An arginine, long and positively charged, projects from a strand of a bacterial protein-glutamate O-methyltransferase, near other basic side chains and a leucine-bearing loop. This surface is the target for a helical minibinder of 72 residues. Every structure here is computed, and every effect on binding comes from a calculated interface score rather than an experiment.

Target sequence: MIKITPDEVNLISRYIHRVSGILLDQTKAYLIESRLGRLVEEMGLSSYRALYEKVRFDGSKTLERKIIDAITTNETLFFRDASPFQLLQHKILPDLIDRRSGKSSGLLPISIRIWSAGCSTGQEVYSIAIVLKELLPDLRKFRIKLLGTDISDSAIAQASYGQYSKFEIERGLPRDKLLKYFNANGNHWKVKDEIRAMATFKKQNLMESFLGLGRFDIIFCRNVAIYFPLEDRKKLFEKIANSLEGDGYLIIGASESLTGICSRFEPKRHLKSVFYQLRE

Starting binder: GKRPERVFTRRQMVLIAAEVWRKAKGDLEEAEDWLQAVFALRNPPPKQRKEFYKLIRKLKANGGDAEKLLRE

Predicted structure:
Amino acid sequence: MIKITPDEVNLISRYIHRVSGILLDQTKAYLIESRLGRLVEEMGLSSYRALYEKVRFDGSKTLERKIIDAITTNETLFFRDASPFQLLQHKILPDLIDRRSGKSSGLLPISIRIWSAGCSTGQEVYSIAIVLKELLPDLRKFRIKLLGTDISDSAIAQASYGQYSKFEIERGLPRDKLLKYFNANGNHWKVKDEIRAMATFKKQNLMESFLGLGRFDIIFCRNVAIYFPLEDRKKLFEKIANSLEGDGYLIIGASESLTGICSRFEPKRHLKSVFYQLRE
Amino acid sequence: GKRPERVFTRRQMVLIAAEVWRKAKGDLEEAEDWLQAVFALRNPPPKQRKEFYKLIRKLKANGGDAEKLLRE
Repeated sequence: MIKITPDEVNLISRYIHRVSGILLDQTKAYLIESRLGRLVEEMGLSSYRALYEKVRFDGSKTLERKIIDAITTNETLFFRDASPFQLLQHKILPDLIDRRSGKSSGLLPISIRIWSAGCSTGQEVYSIAIVLKELLPDLRKFRIKLLGTDISDSAIAQASYGQYSKFEIERGLPRDKLLKYFNANGNHWKVKDEIRAMATFKKQNLMESFLGLGRFDIIFCRNVAIYFPLEDRKKLFEKIANSLEGDGYLIIGASESLTGICSRFEPKRHLKSVFYQLRE
Repeated sequence: GKRPERVFTRRQMVLIAAEVWRKAKGDLEEAEDWLQAVFALRNPPPKQRKEFYKLIRKLKANGGDAEKLLRE
């Protein structure tokens, strides 16, 4: 296959960082080849430099979107790292609901707004929706807004359609939940309408403004911030802090920490699992 | 017999609309979305649903002053 040169790594990585925020260095040459090599071959190009020149002059942005899709779509799975969903089920939702019920005049449903920032192909969002469906016996008592966002057009299209292959299902979805919440569709499984209706999906670059998204009670930002340079991560979590209700919850990846990233967040622990809230 | 749809007094409608407006933090689209959730929970008749939208617009115009609406 076509090999990328060190000069081409510099060229491609600067471009990818500019359009996505993702930082790739010389140690990631193999990743660029793995993700973009097929595109280079399909277009009949002789080099990665030729790919860059093509995208640079593509006024339609079609090639740019294909490059972003190729570089940013990472595989995920349903109920990834069980701990966040256990936190949601056993700590976060019960405490949030109790607090909101205690302050309620009794006139309105209890509002719960959740954002999955960097939702990929939607498995995280649908895992959250399943937790909500199982925990809350009468959803009419709640105003639930569940938003999934990702920079990848192809990931959002799959998430919105809600259809998954046998391989994607077998990566984390328990069989009892598969049978309850998905319909067989040929060799694939499609989320049932009752679960699909709980979620909204939008394209969003986390390096851009969050204007128009509103504020959230719970934000998941897991396994995505690790791809950004330190200064971009700091800016990201400042914007996340501004998007979180004062009593809201932030959940990040199991191997991540906000130490040195954003001092507005205080870590909290429940049974060896960590979540974050804004300092008072 | 068939159970009747819920019917609110005007005072109840004003109080609900005022709380919806406060929850929406001055955003008309958010307030109208809140009303959809209230309708799902409370199932008021169509005439009252239209009146709720009117009350939200009045609250927007008067800066959220529910007491003015109660006096009308």

At the outset, the binder's first helix lies against the target's loop residues Leu107 and Leu108. Its second helix reaches from that loop to the target's Arg143 and Lys145 on the strand. Each trial applies one or more swaps to the reference, meaning the best design so far.

Q: What happens with E30R, which reverses a charge on the binder's second helix?

A: The swap is predicted to be severely damaging. In the reference, Glu30 forms a salt bridge with the target's Arg143, whereas the arginine variant cannot be placed reliably on the target. A likely reason is that attraction between opposite charges gives way to repulsion. The starting design remains the reference.

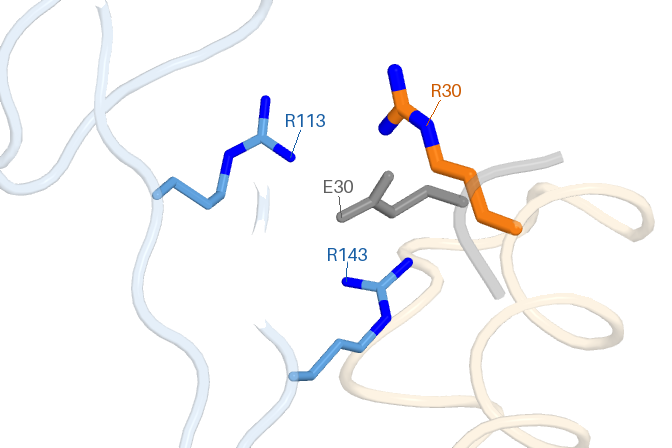
E30R is shown with the target's Arg113 and Arg143, with the old side chain in gray, the new one in orange and target residues in blue. These views use one predicted model apiece and draw its polar contacts as dashes; a bond that most other predictions lack is treated as absent in the text.

Q: How does L41Y fare, putting an aromatic ring farther along the same helix?

A: It scores above the reference. Leu41 rests against the target's Pro109 and Lys141. Tyrosine keeps those contacts and also reaches Leu107, Leu108 and Arg140, while the binder's Arg3 comes to lie against Arg140 as well. The broad ring probably covers more of the nonpolar surface offered by the loop and by the carbon stems of the basic side chains. L41Y is carried forward.

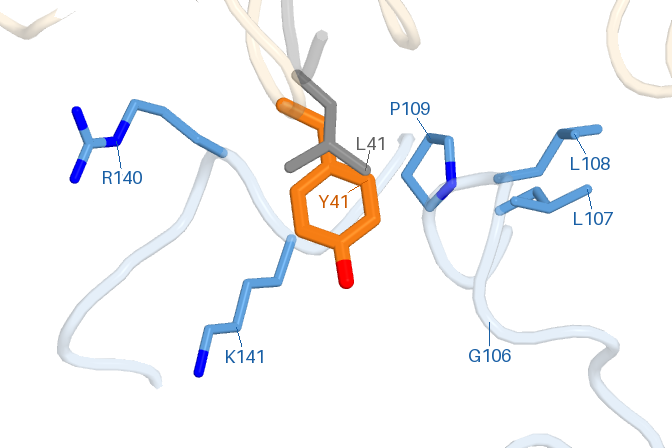
L41Y appears among the target's Gly106, Leu107, Leu108, Pro109, Arg140 and Lys141.

Q: What does A40V do at the neighbouring binder position?

A: This swap is predicted to strengthen binding. Ala40 only grazes the target's Arg140, which sits in a helix, but valine settles against it. Arginine is nonpolar along much of its length, so the added methyl groups plausibly find useful surface there. Val40 joins Tyr41 in the reference.

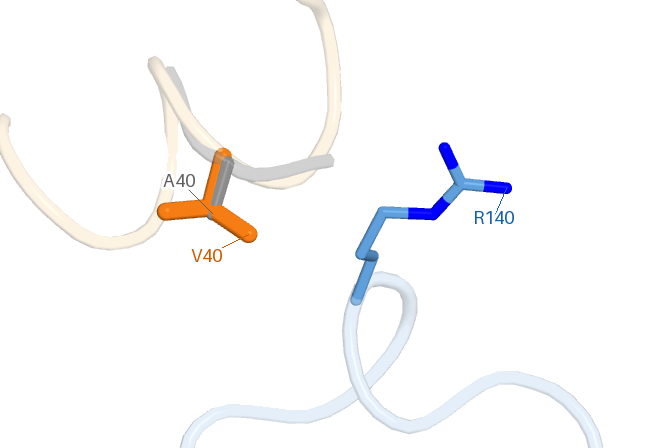
A40V is drawn beside the target's Arg140.

Q: What follows from D33N, which turns an acid on the second helix into its amide?

A: The variant is far inferior by the score. Asp33 makes salt bridges with the target's Arg143 and Lys145, while asparagine keeps only a hydrogen bond to Arg143. Because the side chains are nearly the same shape, the loss points to the negative charge as the important feature. Asp33 stays.

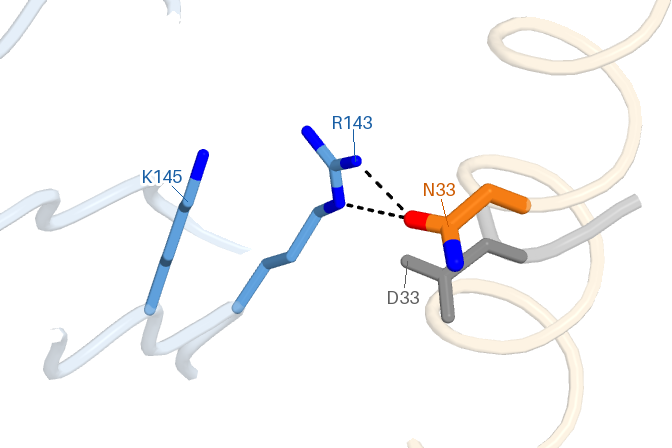
D33N is shown with the target's Arg143 and Lys145.

Q: How do E30M and V40A work together on the second helix?

A: They are predicted to weaken binding greatly. Methionine merely brushes the target's Arg143, where Glu30 has a salt bridge, and alanine gives up most of the contact with Arg140. V40A undoes an earlier gain, and losing the acid probably adds to the cost, though this trial cannot apportion it. Neither swap is kept.

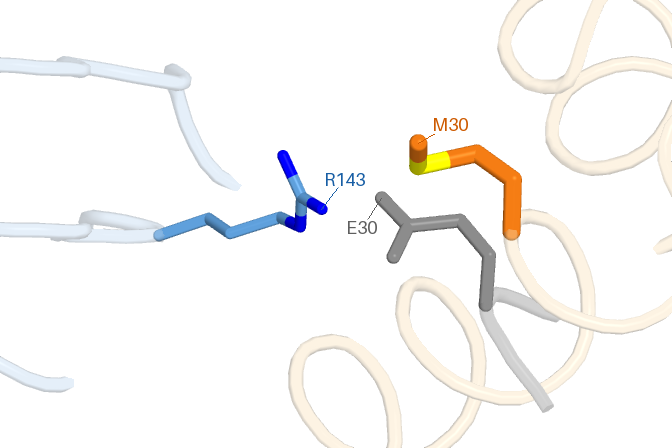
E30M appears next to the target's Arg143.

Q: What about the adjacent binder swaps Y41A and R42Q?

A: The pair scores below the reference. Tyr41 lies against the target's Leu108, Pro109 and Lys141 in this comparison, but alanine reaches only Pro109. Arg42 hydrogen-bonds to the backbone of the target's Gly106 and Leu107 and leans on Leu107, while glutamine retains just the Leu107 backbone bond. Thinner coverage of the loop may explain the drop, but neither swap is tested alone. The reference stands.

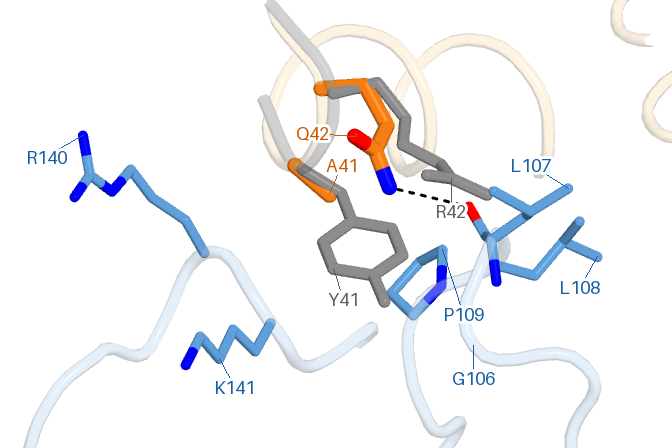
Y41A and R42Q are drawn with the target's Gly106 through Pro109, Arg140 and Lys141.

Q: What is the effect of A37M, a longer side chain in the middle of the second helix?

A: It is predicted to be very harmful. Ala37 sits directly against the target's Arg143, and with methionine there the model finds no trustworthy binding arrangement. The surfaces probably approach too closely to admit a long side chain. Ala37 is retained.

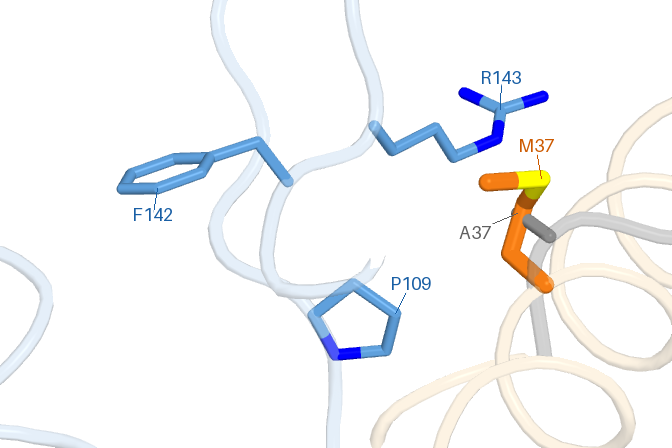
A37M is shown with the target's Pro109, Phe142 and Arg143.

Q: How does the design respond to E19M on the first helix with V40F on the second?

A: The result is inferior by the score. Glu19 touches the target's Leu108, and methionine extends that contact to Leu107. Phenylalanine, like valine, lies against the target's Arg140. These contacts do not explain the decline, and the blame cannot be assigned to either swap. Both are dropped.

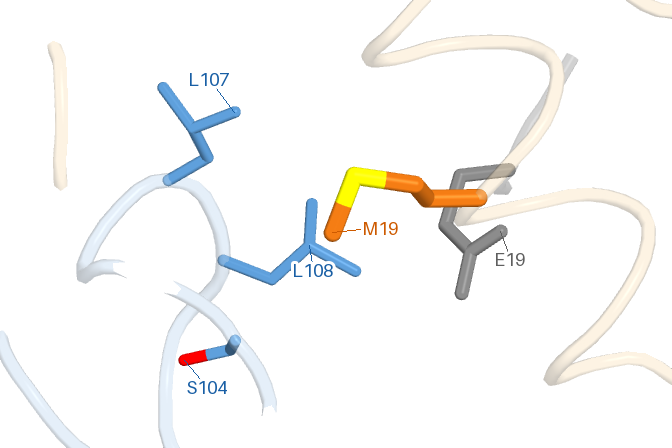
E19M appears with the target's Ser104, Leu107 and Leu108.

Q: What comes of L15I on the first helix together with D33E on the second?

A: This combination is predicted to weaken binding. Leucine and isoleucine at position 15 both just skim the target's Leu107. Glu33 keeps the salt bridge to the target's Arg143 but lacks the one Asp33 makes to Lys145. That suggests the acid's length matters as well as its charge, although L15I may contribute. The reference is unchanged.

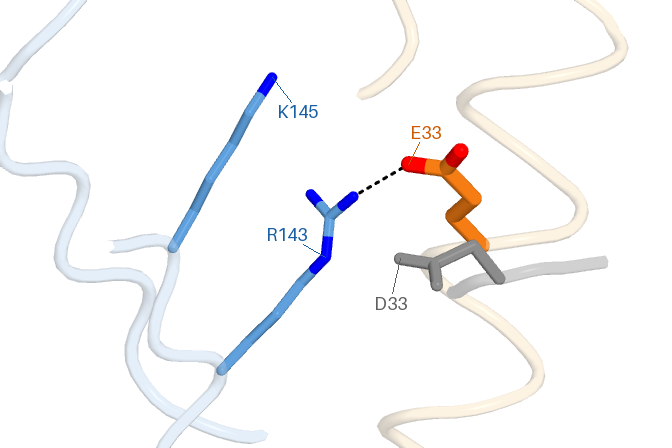
D33E is drawn beside the target's Arg143 and Lys145.

Q: And if the binder takes L15F with A37V?

A: It scores far below the reference. Leu15 has only glancing contact with the target's Leu107, and Ala37 sits against Arg143, but the variant has no dependable placement from which to read new contacts. Crowding by branched valine would agree with the A37M result, though the phenylalanine could also be responsible. Neither swap goes forward.

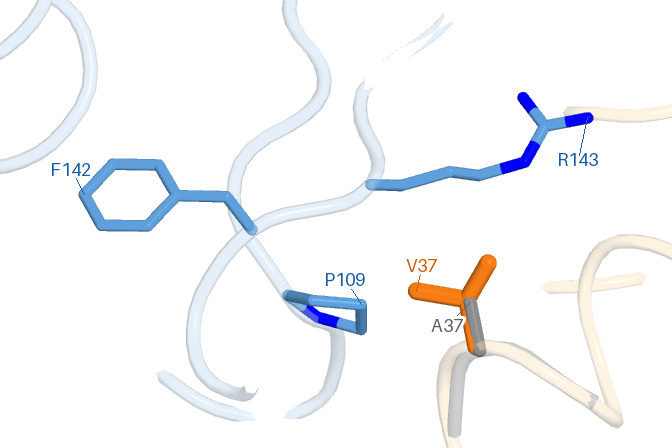
A37V is shown with the target's Pro109, Phe142 and Arg143, with the variant laid onto the earlier design's pose.

Q: What happens when A37S accompanies R42Q on the second helix?

A: Together they are predicted to be advantageous. Serine, still small, rests against the target's Arg143 as alanine does. Gln42 keeps the hydrogen bond to the backbone of the target's Leu107, but loses arginine's packing there and its bond to Gly106. The binder's Tyr41 now hydrogen-bonds to that Gly106 backbone instead. Tyrosine may thus compensate in a way that alanine cannot in the earlier pairing with R42Q. Neither swap can be credited alone, and both enter the reference.

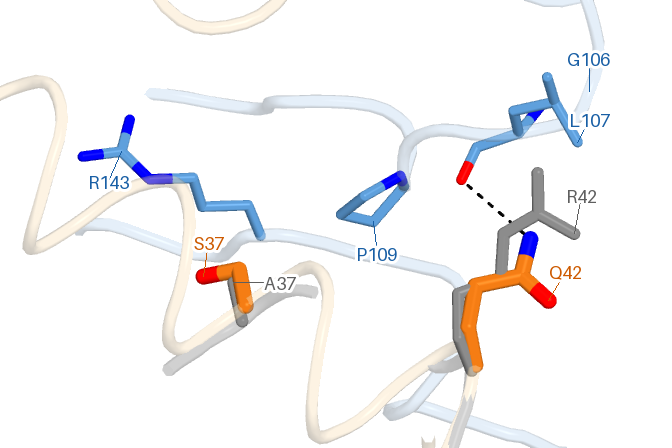
R42Q and A37S appear with the target's Gly106, Leu107, Pro109 and Arg143.

Q: What does Q12E do by adding an acid to the first helix?

A: It is predicted to be tolerated, scoring about level with the reference. Neither glutamine nor glutamate makes lasting contact with the target, so the charge is presumably too distant from the basic patch to matter. The swap is not adopted.

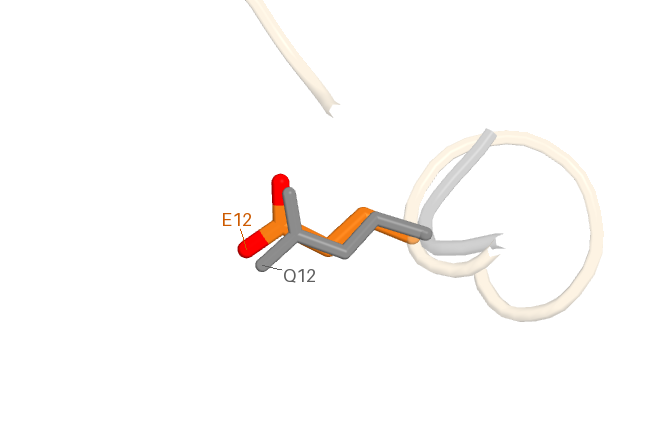
Q12E is shown with no target residue near enough to draw.

Q: How do Y41E and Q42V fare on the second helix?

A: The pair is predicted to be highly damaging. In the reference, Tyr41 spans the target's Leu107, Leu108, Pro109, Arg140 and Lys141 and bonds to Gly106, while Gln42 bonds to Leu107. The variant yields no credible bound structure. Glutamate lacks the ring's broad surface and valine's side chain cannot hydrogen-bond, so either loss could outweigh any attraction to the nearby positive charges. Tyr41 and Gln42 stay.

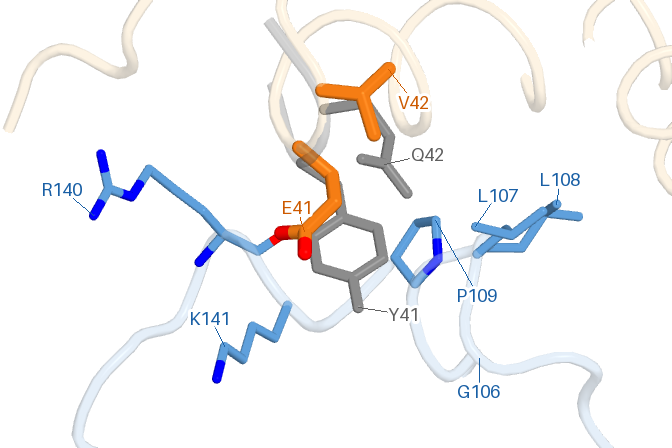
Y41E and Q42V are drawn with the target's Gly106 through Pro109, Arg140 and Lys141.

Q: What follows from R22E, a charge reversal on the first helix?

A: The score is essentially unchanged. Position 22 has no persistent partner on the target as either arginine or glutamate. Set beside E30R, this suggests that a charge counts mainly where it meets the target directly. The reference keeps Arg22.

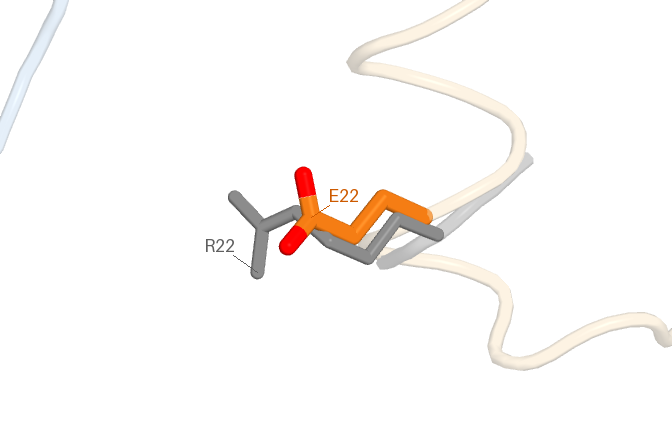
R22E appears with no target residue close enough to include.

Q: What happens when Q12E on the first helix is combined with A61E on the third?

A: The swaps are predicted to be harmless, with no clear gain. Neither position engages the target steadily before or after, so extra negative charge away from the interface again seems to do little. The reference stays as it is.

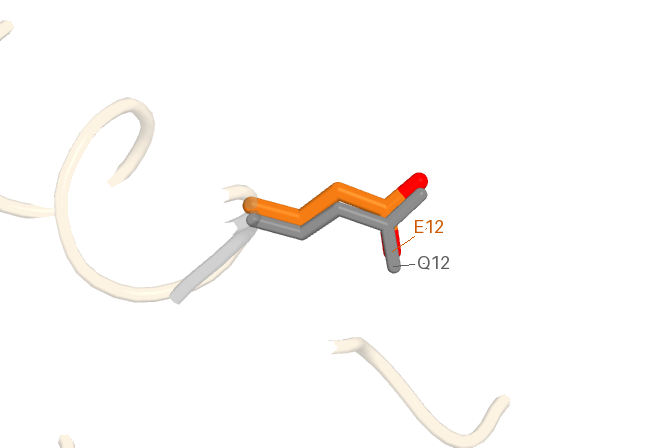
Q12E is drawn without target residues, as none lies close enough.

The best design carries A37S, A40V, L41Y and R42Q. It is far superior to the start by the score, and its interface is predicted with confidence.

Final binder: GKRPERVFTRRQMVLIAAEVWRKAKGDLEEAEDWLQSVFVYQNPPPKQRKEFYKLIRKLKANGGDAEKLLRE

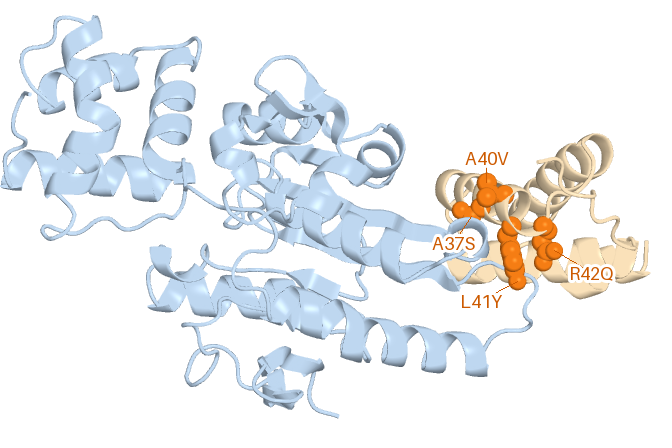
The whole final complex shows the target in pale blue and the binder in pale orange, with side chains that differ from the start as orange spheres.

The predictions favor a binder whose second helix meets the target's basic strand with well-placed acids: Glu30 for Arg143, and the shorter Asp33 for Arg143 and Lys145. They favor a small residue at binder position 37, valine at 40 against the target's Arg140, and tyrosine at 41 to span the loop and the basic residues beside it. Position 42 suits a side chain that can hydrogen-bond to the loop backbone, such as glutamine in the company of Ser37 and Tyr41.

The binder's Trp34 lies across the target's Leu108, Pro109, Ser111 and Arg143. On the first helix, Ile16, Glu19, Val20 and Lys23 cover the target's loop leucines, and Glu19 also hydrogen-bonds to its Ser105. No trial isolates these binder positions, so their roles rest on modelled contacts.

The predictions argue against removing or reversing the interface acids and against bulk at position 37. On the less certain evidence of paired swaps, they also disfavor a longer acid at 33, a large ring at 40 and loss of the ring at 41. Acids added away from the interface bring no predicted benefit.